Our target is the ribosomal silencing factor RsfS, from Pseudomonadota: MNLDAAKAKTVISPDELHALIMTSLDEDKGEEIVSIPLAGKTSIADYMVVASGRSSRQVASMAQKMVERIKKAGRSAKVEGLTNADWVLVDAEDVIVHIFRPEVRTFYNLERMWSFGEDEKA

Our starting nanobody, numbered sequentially along the chain, is: QLQLQESGPGLVKPSETLSLTCTVSGGSVSSTDYIWGWIRQPPGKGLEWIGHINDRGIDLYNPSLENRVTISVDTSKNQFSLKLSSVTAADTAVYYCARGKALLGIGPHGREDYRGQGTLVTVSS

Here is the predicted structure of the unmutated complex.
């Protein structure tokens, strides 16, 4: 007789969103998937995730499917860069995702900007 | 309000070093949220990313330029700079300093959120 509490809507947490994103990339055969936790580094997001796709078509497909899965989970996402799809950004607020062609990823090397451990002992 | 202002010589002789400074007002080069960089546009061509640097001094450069380019930060003057050595006529361009969000980058695809007015540098004997 307490059925109205069972209908309460649940918004997925930032960590659940992150797990959804990592699973989405893996299911779509993303390569070199790197997750960078940002706690203590910046307040812009909780995670930055970087992955590669073997073709511009795969990069675009991975991004579009990810956005669909995020929306189905009740969260929002914005996508940029689909026209050329050699670098696509998925901005899911708590998680920022970069999907690259491998040569563009090497050229830009965004994850090096957030390298950990090299100066943590200083 | 954030402003980025390029300064430096507009004419550089071949084989010499191109040197530009960007003065930042209305913001701080020490911010952990942003990266600071340079892009250029040769006459009649598209924008070309040169490189960028973050608040920790970690720099990244366009591989085609990386053996000739240095970007550095002077936090006491709230400035960052560009040095491009051994210039040729191919280095003639409008040079822009720029800010990007640290998580988004400036990159070869132009994700800067602020860009200076630009300064033409001509490499000529």
């Amino acid at each position: 007789m307490n059925l109205d509490a069972a209908k309460a809507k649940t918004v997925i947490s930032p960590d659940e969103l992150h797990a959804l994103i990592m699973t989405s990339l893996d299911e779509d055969k993303g390569e070199e998937i790197v997750s960078i936790p940002l706690a203590g580094k910046t307040s812009i997001a909780d995670y930055m995730v970087v992955a590669s796709g073997r073709s511009s078509r795969q990069v675009a497909s991975m991004a579009q499917k990810m956005v669909e899965r995020i929306k189905k989970a009740g969260r929002s996402a914005k996508v940029e860069g689909l026209t050329n799809a050699d670098w696509v950004l998925v901005d899911a607020e708590d998680v920022i995702v970069h999907i690259f062609r491998p040569e563009v990823r090497t050229f830009y090397n965004l994850e090096r900007m957030w390298s950990f451990g090299e100066d943590e002992k200083a | 309000q954030l402003q980025l202002q390029e300064s430096g010589p507009g004419l550089v002789k071949p084989s010499e070093t191109l040197s530009l400074t960007c003065t930042v007002s209305g913001g701080s080069v020490s911010s952990t949220d942003y990266i600071w960089g340079w892009i250029r546009q040769p006459p009649g061509k598209g924008l070309e990313w040169i490189g960028h640097i973050n608040d920790r001094g970690i720099d990244l450069y366009n591989p085609s330029l990386e053996n000739r380019v240095t970007i550095s930060v002077d936090t006491s003057k709230n400035q960052f700079s560009l040095k491009l050595s051994s210039v040729t006529a191919a280095d003639t361009a409008v040079y822009y300093c720029a800010r990007g969000k640290a998580l988004l980058g400036i990159g070869p695809h132009g994700r800067e959120d602020y860009r200076g007015q630009g300064t033409l540098v001509t490499v000529s004997s």

Every structure and every verdict on binding here comes from computation, not measurement.

## Design 1: D33G

The model says D33G weakens the interface with the target. The binder's D33, in CDR1, rests against target I44. Glycine removes that side chain and may loosen the loop, but the model cannot place this variant reliably, so that explanation is a guess. The starting sequence remains the template, our name for the best design so far.

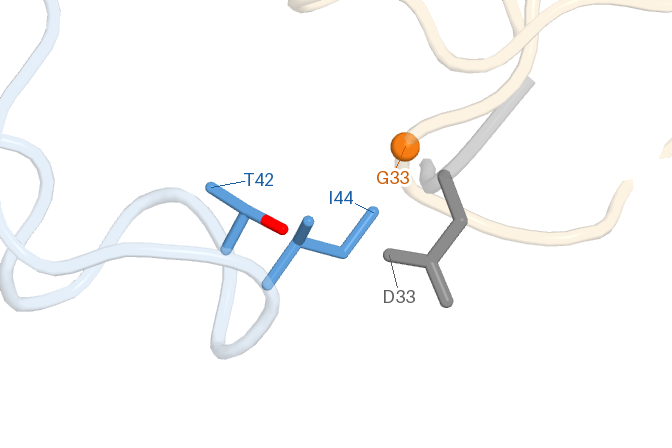
D33G near target T42 and I44, with the old side chain in gray, the new one in orange and target residues in blue. The close-ups each come from a single predicted structure, whose polar contacts are dashed; the text follows the consensus of the predictions, so the two can differ.

## Design 2: D33Y

For D33Y, the affinity prediction comes back roughly flat. Tyrosine leans on target I44, as aspartate does. Taken with glycine, this suggests that having a side chain against I44 matters more here than its charge. We keep D33.

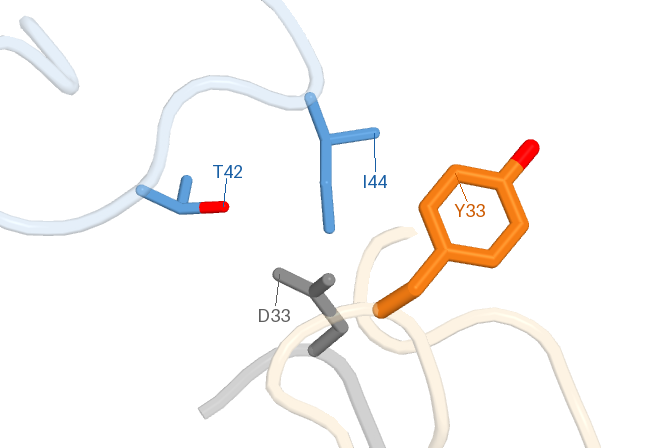
D33Y beside target T42 and I44.

## Design 3: L60D

For the binder carrying L60D, predicted association is on par with the template. In CDR2, L60 lies against target N109, R112 and M113, whereas aspartate only grazes those residues and Y108. Losing the leucine's packing costs little, so perhaps it contributes little. The template stays.

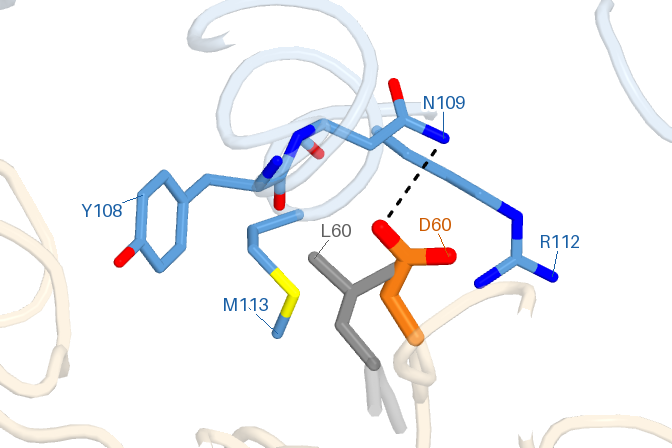
L60D with target Y108, N109, R112 and M113.

## Design 4: L60N

When you put L60N into the binder, predicted affinity rises. Asparagine trades the leucine's packing for a hydrogen bond to the backbone of target Y108. Elsewhere, binder R56 gains a hydrogen bond to the target's M113 backbone, and binder R111 meets target L89. A neutral amide can both donate and accept hydrogen bonds, which may suit this stretch of backbone better than leucine or aspartate does. We carry L60N forward.

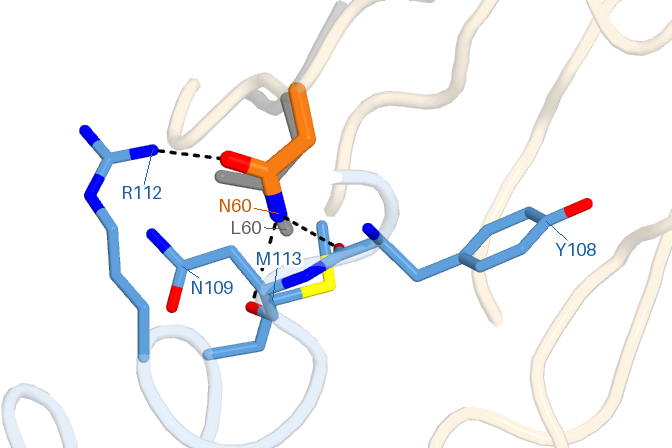
L60N with target Y108, N109, R112 and M113.

## Design 5: R56S

Think of R56S as a neutral swap for predicted binding. This CDR2 arginine hydrogen-bonds to the backbone of target M113, while serine finds no lasting contact. Binder H109, meanwhile, settles against target Y108. Either the lost bond is worth little or the new contact makes up for it. We keep R56.

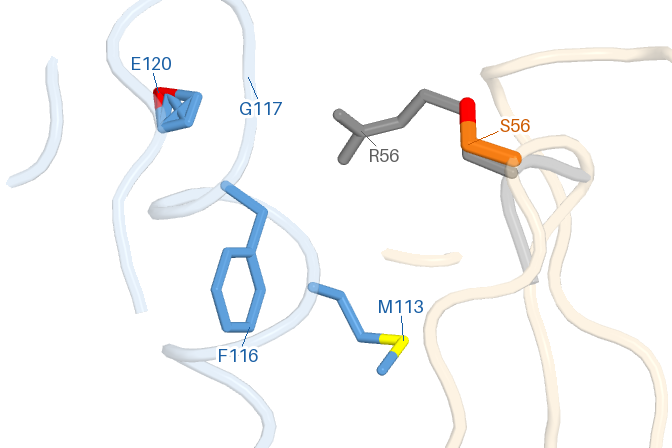
R56S with target M113, F116, G117 and E120.

## Design 6: R56N

The model says R56N leaves binding about where it is. Asparagine also gives up the bond to target M113, and this time nothing appears in exchange. That favors the idea that the bond is dispensable. The template is unchanged.

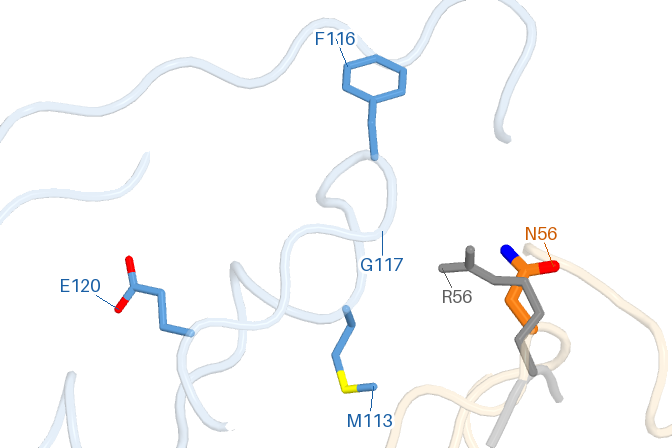
R56N with target M113, F116, G117 and E120.

## Design 7: H52I

For H52I, the affinity prediction goes up. At this CDR2 position, histidine and isoleucine both sit against target M113, so the partner is the same and the chemistry differs. A fully nonpolar side chain is plausibly a better neighbor for methionine than a polar ring. The gain comes even though binder D33 loses a hydrogen bond to target T42. H52I joins the template.

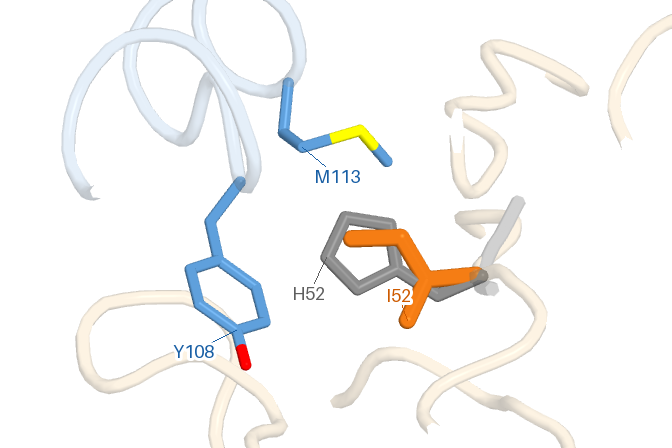
H52I beside target Y108 and M113.

## Design 8: L104R

For the binder carrying L104R, modelled association is favored over the template. In CDR3, L104 touches target L89. Arginine preserves that contact and adds salt bridges to target E80 and D91, probably because its long stem can cover the leucine while its charged tip reaches the acids.

The neighbors adjust too. Binder H109 now presses on target Y108 and hydrogen-bonds to it, binder R111 bonds to the target's E80 backbone, and binder R56 releases the backbone of target M113. We carry L104R forward.

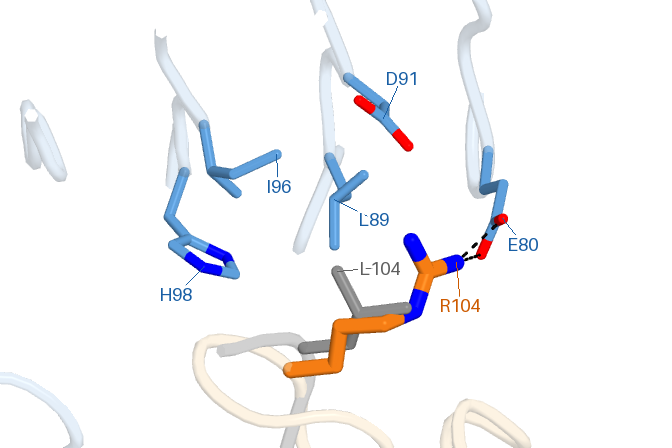
L104R among target E80, L89, D91, I96 and H98.

## Design 9: I53M

When you put I53M into the binder, predicted affinity falls. Either side chain at this CDR2 position only brushes target M113, so direct contacts don't explain the drop. Elsewhere, binder H109 loses its hydrogen bonds to target D86 and Y108, and binder N60 stops packing against target R112, although binder R56 regains its bond to target M113. The cost may therefore be indirect. We keep I53.

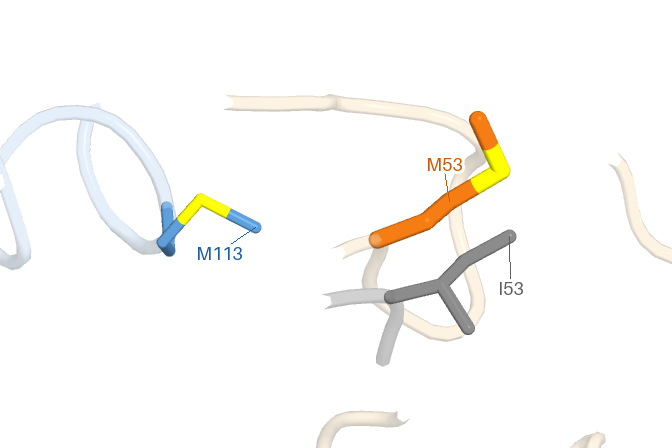
I53M near target M113.

## Design 10: N60L

Think of N60L as a downgrade to predicted binding. In the template, N60 hydrogen-bonds to target R112 and to the backbone of target Y108 and N109, while resting against R112 and M113. A leucine side chain cannot make those bonds, and it lies instead against target W87, Y108 and M113 as the binder shifts.

The binder's framework residues W49 and N62 leave target F107, and its R104 loses the bridge to target E80. New contacts, including binder P63 on target Y108 and binder E66 on target F107, apparently fail to compensate. The asparagine seems to help position the whole binder, and it stays.

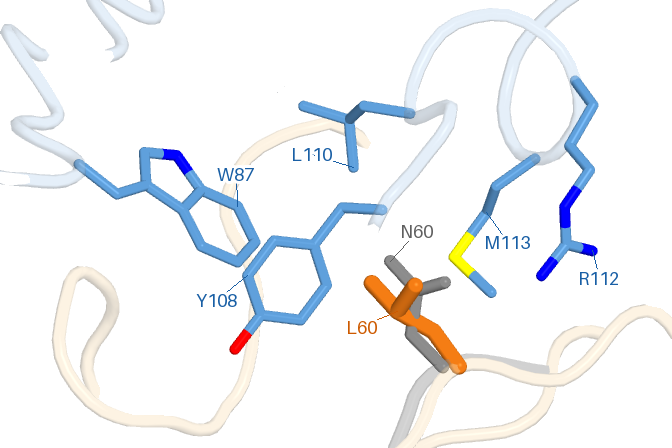
N60L, with the old binder overlaid on the new pose, near target W87, Y108, L110, R112 and M113.

## Design 11: G105I

The model says G105I strengthens the interface with the target. This CDR3 glycine scarcely reaches target W87, while isoleucine nestles against W87, Y108 and L110. The likely benefit is filling a hydrophobic space that glycine leaves open. Binder H109 also picks up target V104.

There are losses: binder N60 no longer packs against target R112, and target E80 loses its salt bridge with binder R104 and its backbone bond with binder R111. Even so, G105I enters the template.

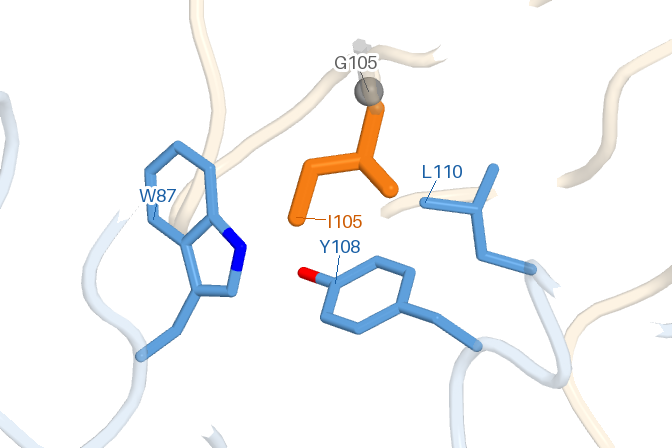
G105I with target W87, Y108 and L110.

## Design 12: H109Y

For H109Y, the affinity prediction goes down. In CDR3, H109 hydrogen-bonds to target D86 and Y108 and lies against V104 and Y108. Tyrosine contacts target D86, W87 and Y108 without those bonds, and binder R56 loses a bond to the backbone of target G40. The larger ring presumably cannot reproduce histidine's bonding geometry. We keep H109.

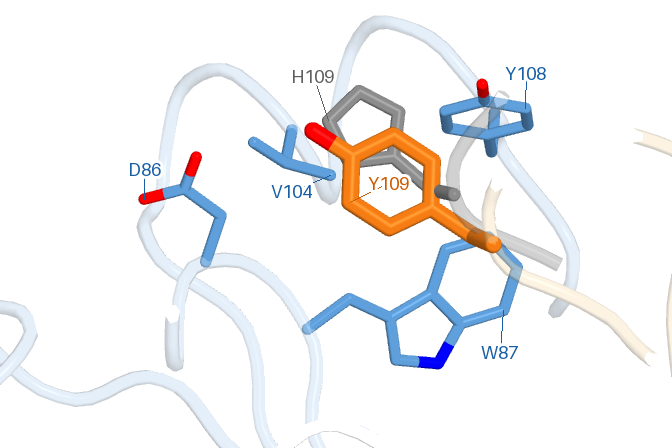
H109Y among target D86, W87, V104 and Y108.

## Design 13: R56N

For the binder carrying R56N, predicted association is on par with the current template. The setting has changed since we last saw this swap: R56 now bonds to the backbone of target G40 and leans on target F116. Asparagine keeps only the F116 contact. Again the arginine's hydrogen bond looks expendable, and the template stands.

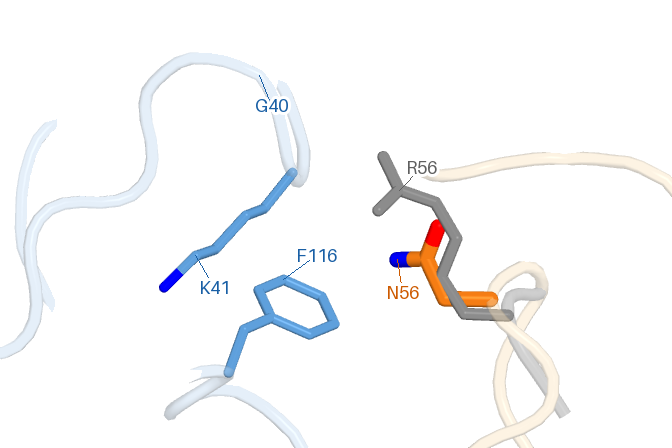
R56N near target G40, K41 and F116.

## Design 14: D33M

When you put D33M into the binder, predicted affinity falls. D33 now hydrogen-bonds to target T42 and S43 as well as touching I44. Methionine retains only the I44 contact, while binder T32 comes to rest on target T42. The lost bonds are the likely cost. Tyrosine was tolerated here, but in an earlier template, where aspartate offered only packing. We keep D33.

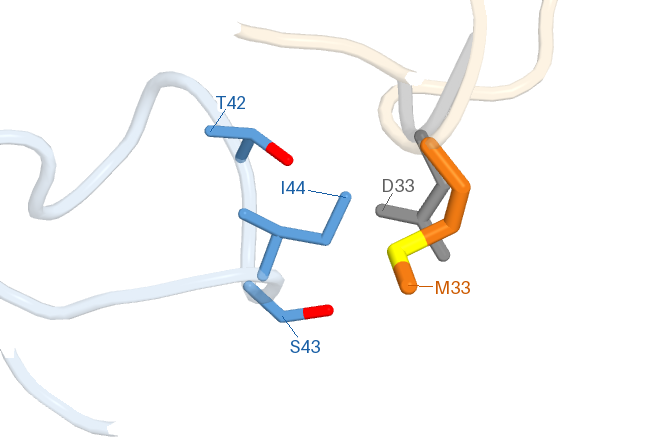
D33M beside target T42, S43 and I44.

## Design 15: G110D

Think of G110D as neutral for predicted binding. Neither residue at this CDR3 position holds a consistent contact with the target. Binder R104 recovers its salt bridge to target E80, while binder H109 loses its bond to target D86 and its contact with target V104. These changes may cancel, and we leave the swap behind.

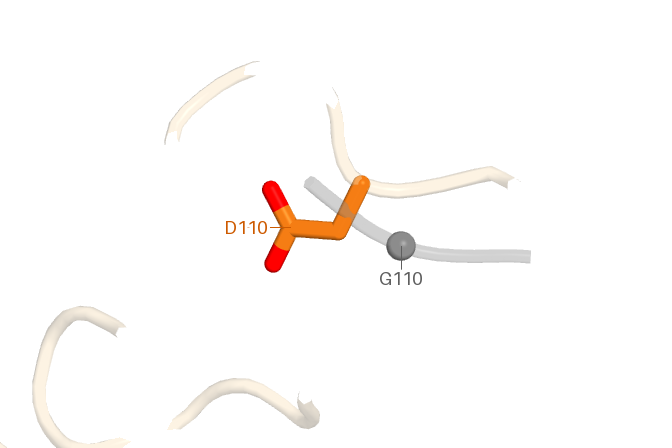
G110D, with the old binder overlaid on the new pose and no target residue close enough to draw.

## What the target wants

The best design overall carries H52I+L60N+L104R+G105I and is predicted to bind far better than the start. Its sequence is: QLQLQESGPGLVKPSETLSLTCTVSGGSVSSTDYIWGWIRQPPGKGLEWIGIINDRGIDNYNPSLENRVTISVDTSKNQFSLKLSSVTAADTAVYYCARGKALRIIGPHGREDYRGQGTLVTVSS

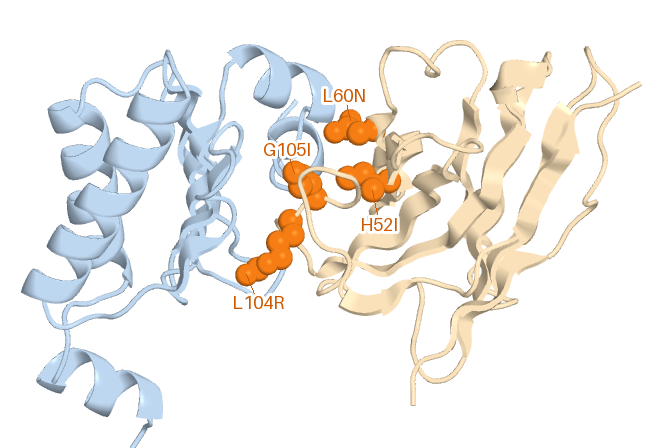
The whole final complex, with the target in pale blue, the binder in pale orange and the side chains of H52I+L60N+L104R+G105I as orange spheres.

So what do the predictions favor? First, hydrophobic cover. The binder's I105 lies against target W87, Y108 and L110, and its I52 joins I58 on target M113. Binder L103 sits among target residues including L38, I44, M48, I96 and W114, while the framework's W49, N62 and P63 gather around target F107. Of these binder positions, only 52 and 105 are varied here, so the case for the others rests on contacts alone.

Second, they favor polar side chains matched to particular partners. On the binder, that means asparagine at 60 for the target's Y108 and N109 backbone, arginine at 104 for target L89 and D91, histidine at 109 for target D86 and Y108, and aspartate at 33 for target T42 and S43. Binder positions 56 and 110 tolerate the swaps tried.

Finally, the predictions argue against glycine at binder position 33, against methionine at 53, and against giving up well-placed hydrogen bonds for packing alone, as N60L, H109Y and D33M do.